Engineer: The chemical problem here is mixed. The target offers a strand that alternates arginine with valine, beside a helix that carries lysines and another arginine. A binder has to cover the greasy patches and still answer all that positive charge. Which protein is it?

Analyst: A heavy-metal-associated domain-containing protein from Rhizobacter sp., possibly just one domain of it. Everything we discuss, structures and outcomes alike, is a structural model's prediction: plausible, but not tested by experiment.

Engineer: These are the two chains, each numbered from its first residue.
Target: MITFKVRDMFSSRSAGTIVKSVKALDSGARVRVNMETHSVEIEPSWARPDALREAIGKAGFTPGLAKVSPPKPPFASDVDLSLP
Starting binder, a 94-residue minibinder: SPPPYFFRLNQDIEDVAIELIAEGPPDIPSRTLRVSRKEAKKLIKELKKIYPNDSEEDLEDTLIGLLISIMQEGEPDWEKAIKAKIAELKKAAQ

A model of the two together, with the target as the first chain:
Amino acid sequence: MITFKVRDMFSSRSAGTIVKSVKALDSGARVRVNMETHSVEIEPSWARPDALREAIGKAGFTPGLAKVSPPKPPFASDVDLSLP
Amino acid sequence: SPPPYFFRLNQDIEDVAIELIAEGPPDIPSRTLRVSRKEAKKLIKELKKIYPNDSEEDLEDTLIGLLISIMQEGEPDWEKAIKAKIAELKKAAQ
């Protein structure tokens, strides 16, 4: 999973543009947009983080650096709890 | 909180302007939303009334974003929901 902060993503139009730009690069990509955190989470089919960042930049946005994490289920199945 | 959907966008289907596939966790069925080219033209005309200086490409991007929001909210009747969202945008622009 590849995550970008896109702080200038303020509207439904911005979200639509980003999804369309990612799809144009990687037609099998899955995209989740969080307008409250200004986050774009991408499960690519083949695209690398640098290509995805460039696509978002060319669409007119200012993406942060890519954060690469393992794919995780969208459902809350992982519990990150450590208690003394 | 809304379902954690990931979206795939497909715009290469002959009679379908927008296909959005919302994929959730394995225990939640995927949802598919399809907007015909005729319906998309009608919705874009409504959006053009609100944003007369926006290009048709920008208005289509707005439509895609609104549809994503509707699917994330879990609304089963997207045609009713999209009309409601456009009405809210029209009201806010006045």

Engineer: The first step makes four edits to the binder: E23M, E57P, L66M and Q72Y. In the parent sequence, E23 on strand 2 forms a salt bridge with target R30. On helix 2, E57 only grazes K20, L66 packs against S12, and the Q72 side chain hydrogen-bonds to the backbone of V33. Characterise the effect on binding.

Analyst: Binding is predicted to suffer badly, so the parent sequence stays. The model settles on no reliable pose, so the new contacts can't be read. Methionine can't replace the charge that E23 sets against R30, which may contribute, but four edits came together and none can be singled out.

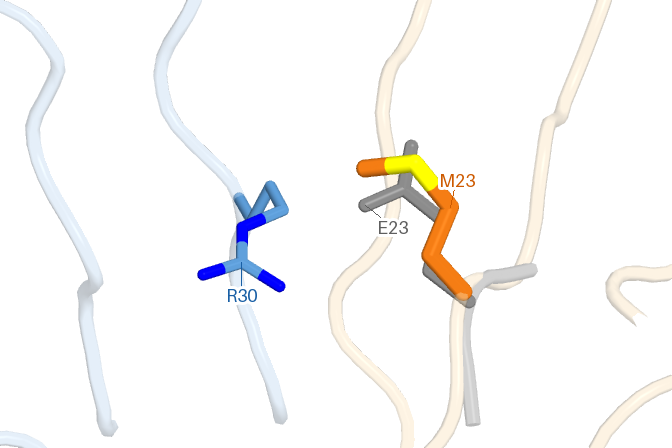
Close-up of E23M laid onto the earlier design's pose, with the old side chain in gray, the new one in orange and target residue R30 in blue. Only one of the repeated predictions is pictured each time, with dashes for its possible hydrogen bonds; some don't hold up in repeat predictions, and the text doesn't count them.

Engineer: Next is Q11E, in a binder loop where Q11 makes slight contact with target K20. Better binder, worse binder, or equivalent?

Analyst: Worse binder, by prediction, and the edit is dropped. No dependable pose comes back. A negative charge near a lysine ought to help, so the contacts don't explain this result.

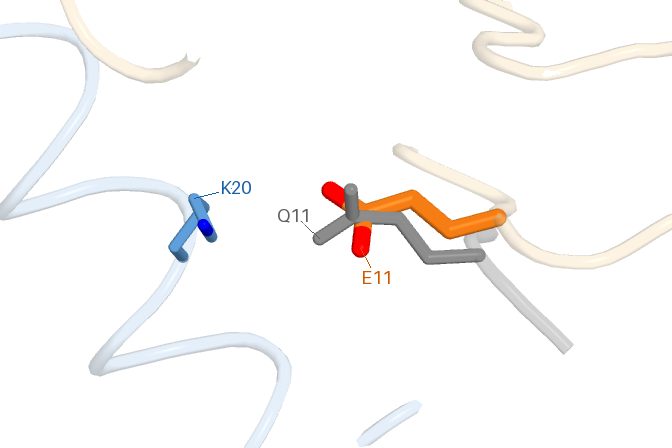
Close-up of Q11E, with target residue K20 drawn.

Engineer: I13V trims a loop residue that has no steady contact with the target. Does it bring about stronger binding than the parent sequence?

Analyst: Yes, much stronger binding is predicted, and V13 is carried forward. It has no steady target contact either, so the interface gives no reason for the gain.

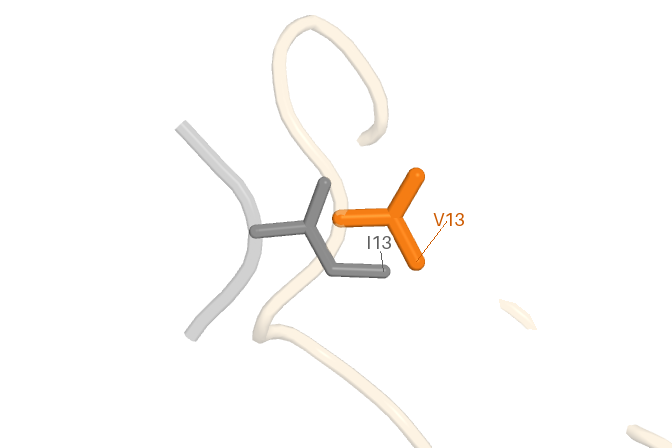
Close-up of I13V, where no target residue is close enough to be drawn.

Engineer: Now F6Y, on strand 1. F6 packs against target residues M1, R30, V31, R32, E41, E43 and K72. What is the effect on binding?

Analyst: Binding is predicted to suffer severely, and F6 stays. The pose is too uncertain to show what Y6 touches. The two rings are similar in size, so my inference is that the added polar hydroxyl is poorly tolerated in this packed spot.

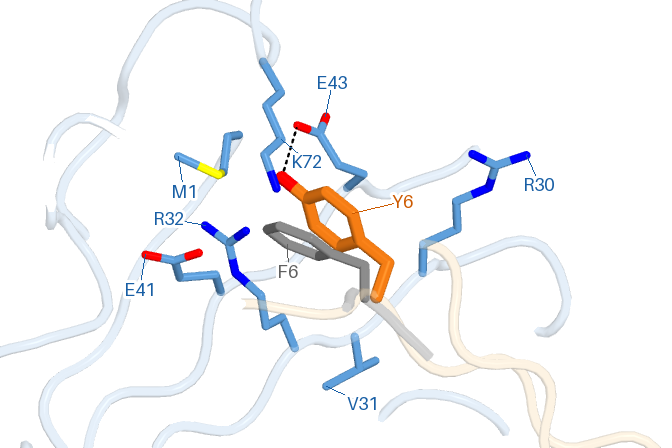
Close-up of F6Y, with target residues M1, R30, V31, R32, E41, E43 and K72 drawn.

Engineer: Same position, different chemistry: F6M swaps the ring for a flexible, nonpolar chain. How does it rate?

Analyst: Better binder, the model expects, so M6 joins the parent sequence. M6 packs on R30, V31, R32, E41, E43 and now I42, but gives up M1 and K72. Binder R8 also picks up G28. Staying nonpolar probably lets M6 keep most of the old contact.

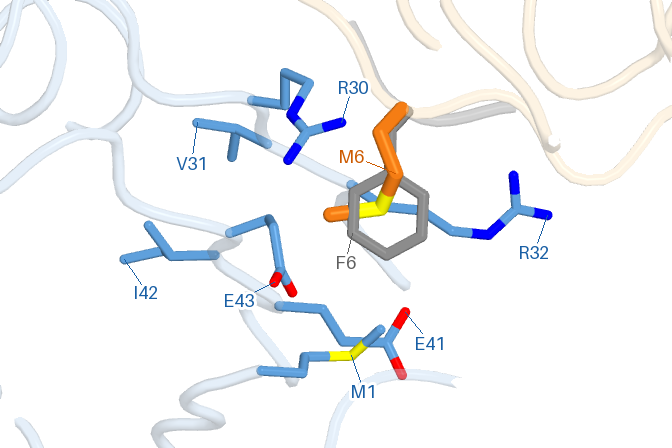
Close-up of F6M, with target residues M1, R30, V31, R32, E41, I42 and E43 drawn.

Engineer: This step combines F7L, Q11R, D61L and I68L. F7 pairs backbone to backbone with target V31, and Q11 just reaches K20. On helix 2, D61 packs on R13, G16 and T17, hydrogen-bonds to T17 and forms a salt bridge with K20, while I68 packs on V19. Is binding stronger?

Analyst: No, binding is predicted to weaken greatly, and all four edits are dropped. There is no trustworthy pose. D61L removes a negative charge that faces R13 and K20, a plausible cost, though the step can't separate it from the other three.

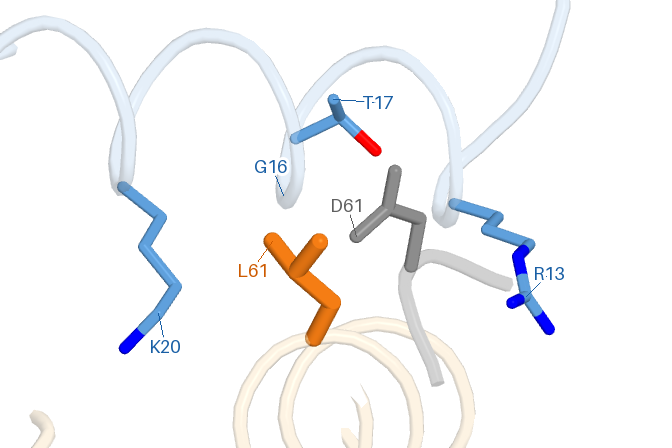
Close-up of D61L, with target residues R13, G16, T17 and K20 drawn.

Engineer: Then F7V alone. F7 still has its backbone pairing with V31. Characterise the effect.

Analyst: Binding is predicted to suffer heavily, and F7 stays. The model gives no clear pose. Valine is smaller, but the listed contact belongs to the backbone, so the contacts leave the size of the loss unexplained.

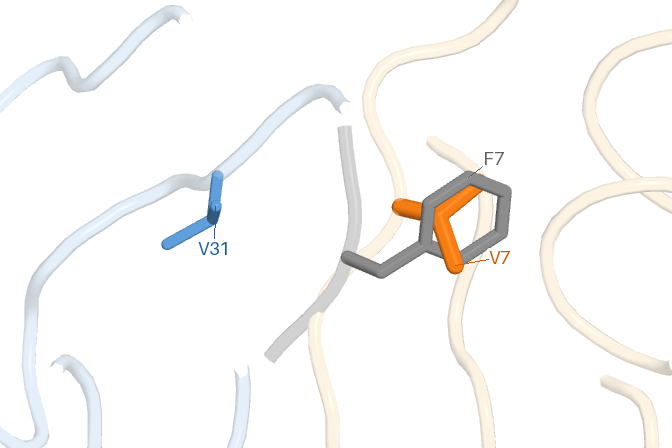
Close-up of F7V, with target residue V31 drawn.

Engineer: D27G is in a loop, at a residue with no steady target contact. Better, worse or equivalent?

Analyst: Worse binder, according to the model, so D27 remains. G27 touches nothing steadily either, but binder R8 loses its packing on R30. That may be part of the cost, though how the two are linked is unclear.

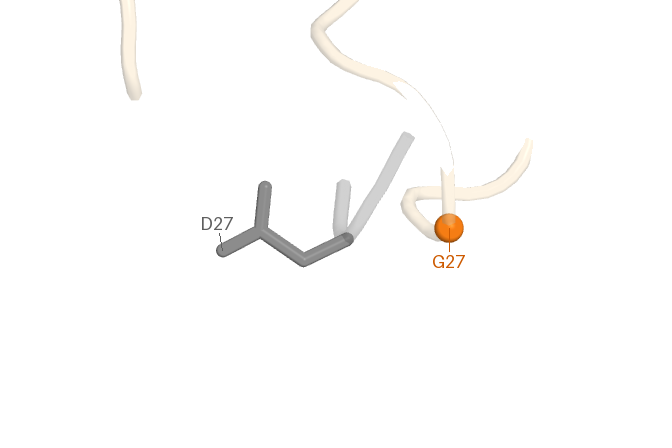
Close-up of D27G, where no target residue is close enough to be drawn.

Engineer: Another combination: M6F, F7V, I68V and S69L. M6 packs on R30, V31, R32, E41, I42 and E43, F7 pairs with the V31 backbone, I68 packs on V19, and S69 has no steady contact. Does this beat the parent sequence?

Analyst: Yes, stronger binding is predicted, and all four edits are carried forward. F6 regains M1 and loses I42, V7 keeps the backbone pairing, and V68 still packs on V19. L69 now packs on V33 and M35, while P2 and P3 pack on R32. The new nonpolar contact at L69 probably helps, but this step can't divide the credit.

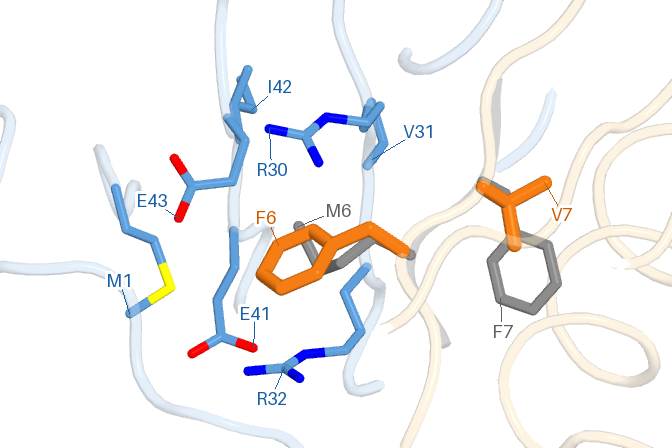
Close-up of M6F and F7V, with target residues M1, R30, V31, R32, E41, I42 and E43 drawn.

Engineer: V7F tests one of those edits by reversing it. V7 has the backbone pairing with V31. What happens to binding?

Analyst: Binding is predicted to suffer greatly, so V7 stays. The pairing with V31 survives, and there are gains: a Y5 backbone hydrogen bond to R32, a D54 salt bridge with R13, and Q72 packing on R32. But P2 and P3 lose their contacts with R32. The bulkier ring may disturb that neighboring stretch. Valine is therefore favored here beside F6, whereas it did badly beside M6, so its value seems to depend on its surroundings.

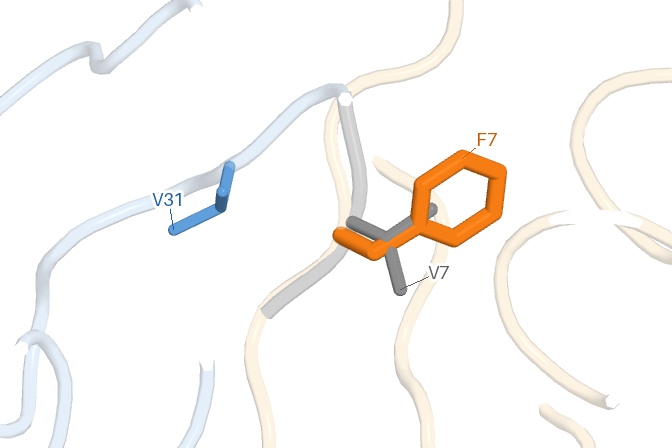
Close-up of V7F, with target residue V31 drawn.

Engineer: G65T is on helix 2, where G65 lightly touches S12, A15 and G16. Better binder, worse binder, or equivalent?

Analyst: Much the worse binder, by prediction, and G65 stays. Yet T65 gains contacts: its side chain hydrogen-bonds to the backbone of S12, R13 and G16 and packs on A15. Y51 and T62 also reach S12, and D58 bridges to R13. Lost are P2 on R32, the D12 salt bridge with K23, and L66 on S12. My inference is that there is little room for a side chain here, and the new bonds don't make up for it.

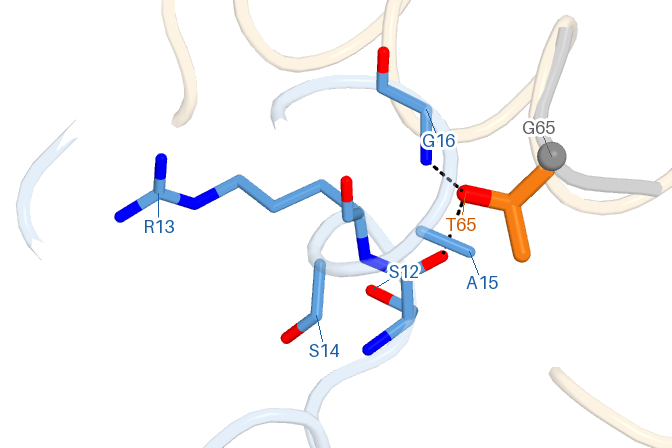
Close-up of G65T, with target residues S12, R13, S14, A15 and G16 drawn.

Engineer: L9K puts a charge on strand 1, where L9 packs on V19, K20 and K23. Is binding stronger?

Analyst: No, binding is predicted to weaken sharply, and L9 stays. The whole pose shifts and K9 has no steady contact. P2 and P3 leave R32, while E19 pairs with the S82 backbone and L20 packs on V79 and L81. A positive lysine facing K20 and K23 is likely repelled.

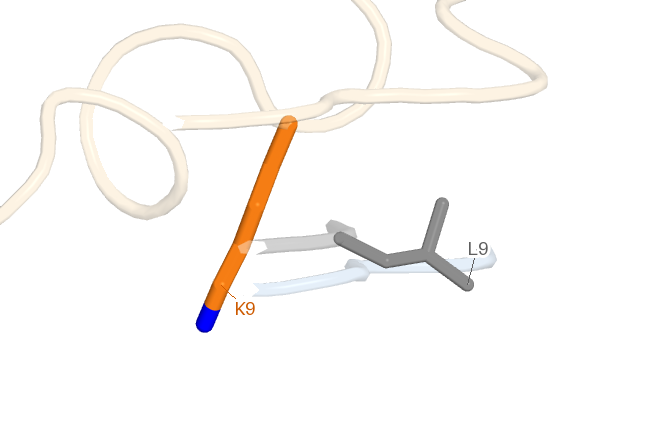
Close-up of L9K with the old binder laid onto the new pose, where no target residue is close enough to be drawn.

Engineer: L9I keeps that position greasy, with the same three residues in reach. Characterise the effect.

Analyst: Binding is predicted to be essentially unaltered, so the parent sequence stands. I9 packs on V19, K20 and K23 as before. N10 gains a hydrogen bond to K23 while D12 loses its salt bridge there. Similar size and polarity probably explain the tie.

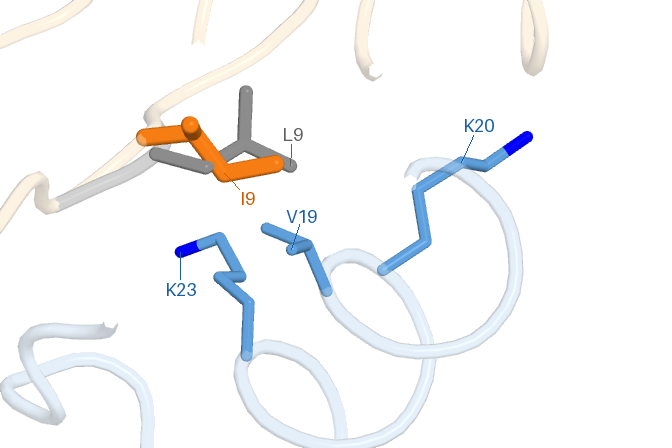
Close-up of L9I, with target residues V19, K20 and K23 drawn.

Engineer: Four together: P4L, D12G, D58E and G65L. P4 packs on F75, D12 forms a salt bridge with K23, D58 packs on R13, and G65 brushes S12, A15 and G16. How does the set rate?

Analyst: A far worse binder, the model expects, and none of it is kept. No firm pose emerges. Leucine at 65 is a suspect, since threonine alone did badly there, but the other three edits may matter too.

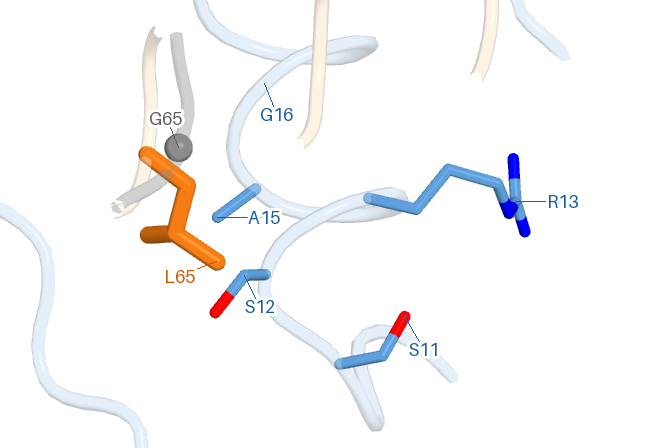
Close-up of G65L laid onto the earlier design's pose, with target residues S11, S12, R13, A15 and G16 drawn.

Engineer: N10Q, D58Q, T62E and I64D come next. N10 skims K23, D58 and T62 pack on R13, and I64 packs on G16 and K20. Do they bring stronger binding?

Analyst: No, much weaker binding is predicted, and the parent sequence stays. E62 does gain a salt bridge with R13 and hydrogen bonds to S12 and the R13 backbone, and D54 also bridges to R13. But Q58 and D64 barely hold their old contacts, Q10 is no closer to K23, and L9 lets go of K20 and K23. Replacing nonpolar I64 with a charged residue may thin the packing, though the edits can't be separated.

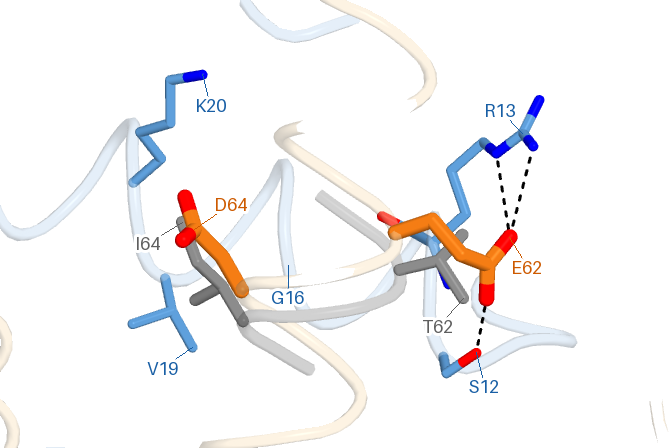
Close-up of T62E and I64D, with target residues S12, R13, G16, V19 and K20 drawn.

Engineer: Back to strand 1 with L9W, a large aromatic in place of the leucine on V19, K20 and K23. What is the effect?

Analyst: Binding is predicted to suffer greatly, so L9 stays. W9 still packs on K20 and K23 but loses V19. Also gone are P2 on R32, R8 on G28 and the D12 salt bridge with K23; Q72 gains packing on V33. Tryptophan is probably too big for this spot.

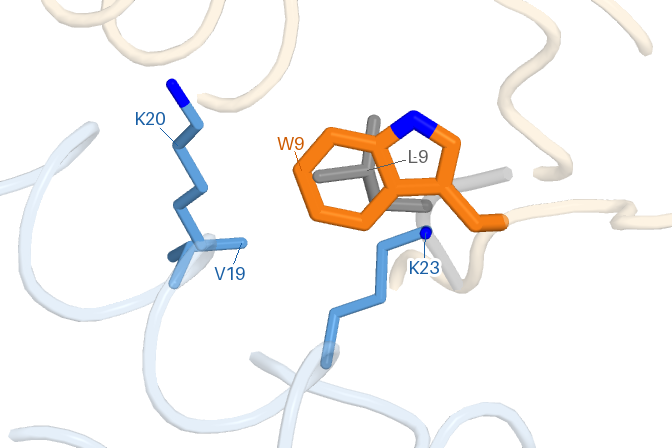
Close-up of L9W, with target residues V19, K20 and K23 drawn.

Engineer: And R8K, where R8 packs on G28?

Analyst: Equivalent, by prediction, so the parent sequence is unchanged. K8 packs on G28 too, and it keeps the positive charge, which may be why little changes.

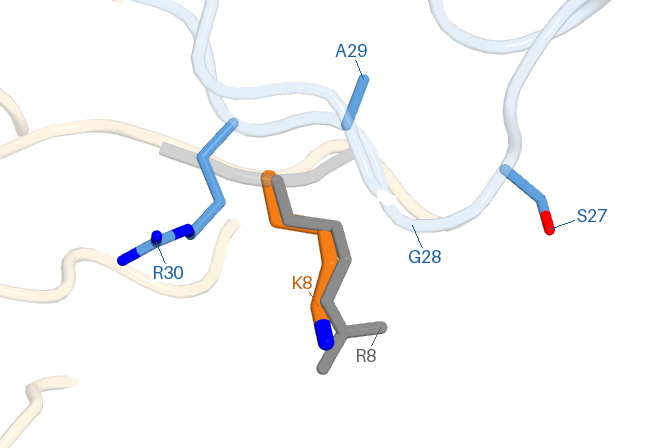
Close-up of R8K, with target residues S27, G28, A29 and R30 drawn.

Engineer: Which sequence comes out on top?

Analyst: The parent sequence from the M6F, F7V, I68V and S69L step. It differs from the start by I13V, F7V, I68V and S69L, and is predicted to bind far better.
Best design: SPPPYFVRLNQDVEDVAIELIAEGPPDIPSRTLRVSRKEAKKLIKELKKIYPNDSEEDLEDTLIGLLVLIMQEGEPDWEKAIKAKIAELKKAAQ

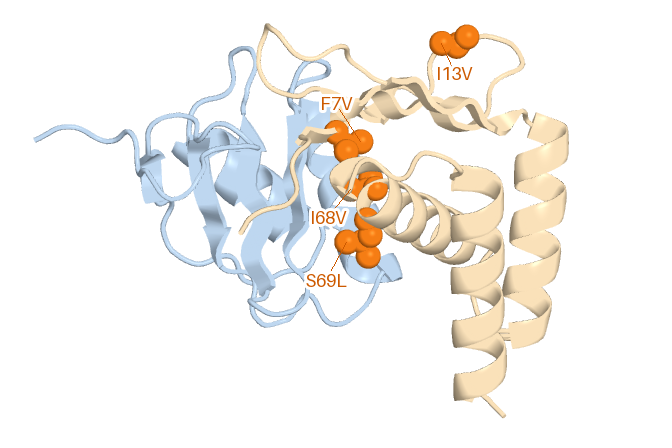
The whole final complex, with the target in pale blue, the binder in pale orange, and the side chains that differ from the start as orange spheres.

Engineer: So what does this target want from a binder?

Analyst: The predictions favor a nonpolar strand 1 paired with the target's V31. Position 6 wants a nonpolar side chain, phenylalanine or methionine, without tyrosine's hydroxyl. Position 7 favors valine in the final setting, but not beside M6. Position 9 accepts leucine or isoleucine against V19, K20 and K23, but neither lysine nor tryptophan.

On helix 2, leave G65 bare. Nonpolar I64, L66, V68 and L69 cover G16, K20, S12, V19, V33 and M35, though their separate worth is untested. Acidic residues suit the basic ones: D61 and E60 pair with K20, D12 with K23, and E23 with R30. Losing D61, D12 or E23 coincided with large predicted losses, but always alongside other edits. Charge alone is no guide, as Q11E shows, and neither is a longer list of contacts, as G65T shows. Loops matter too: keep D27 and V13, even though the contacts don't say why.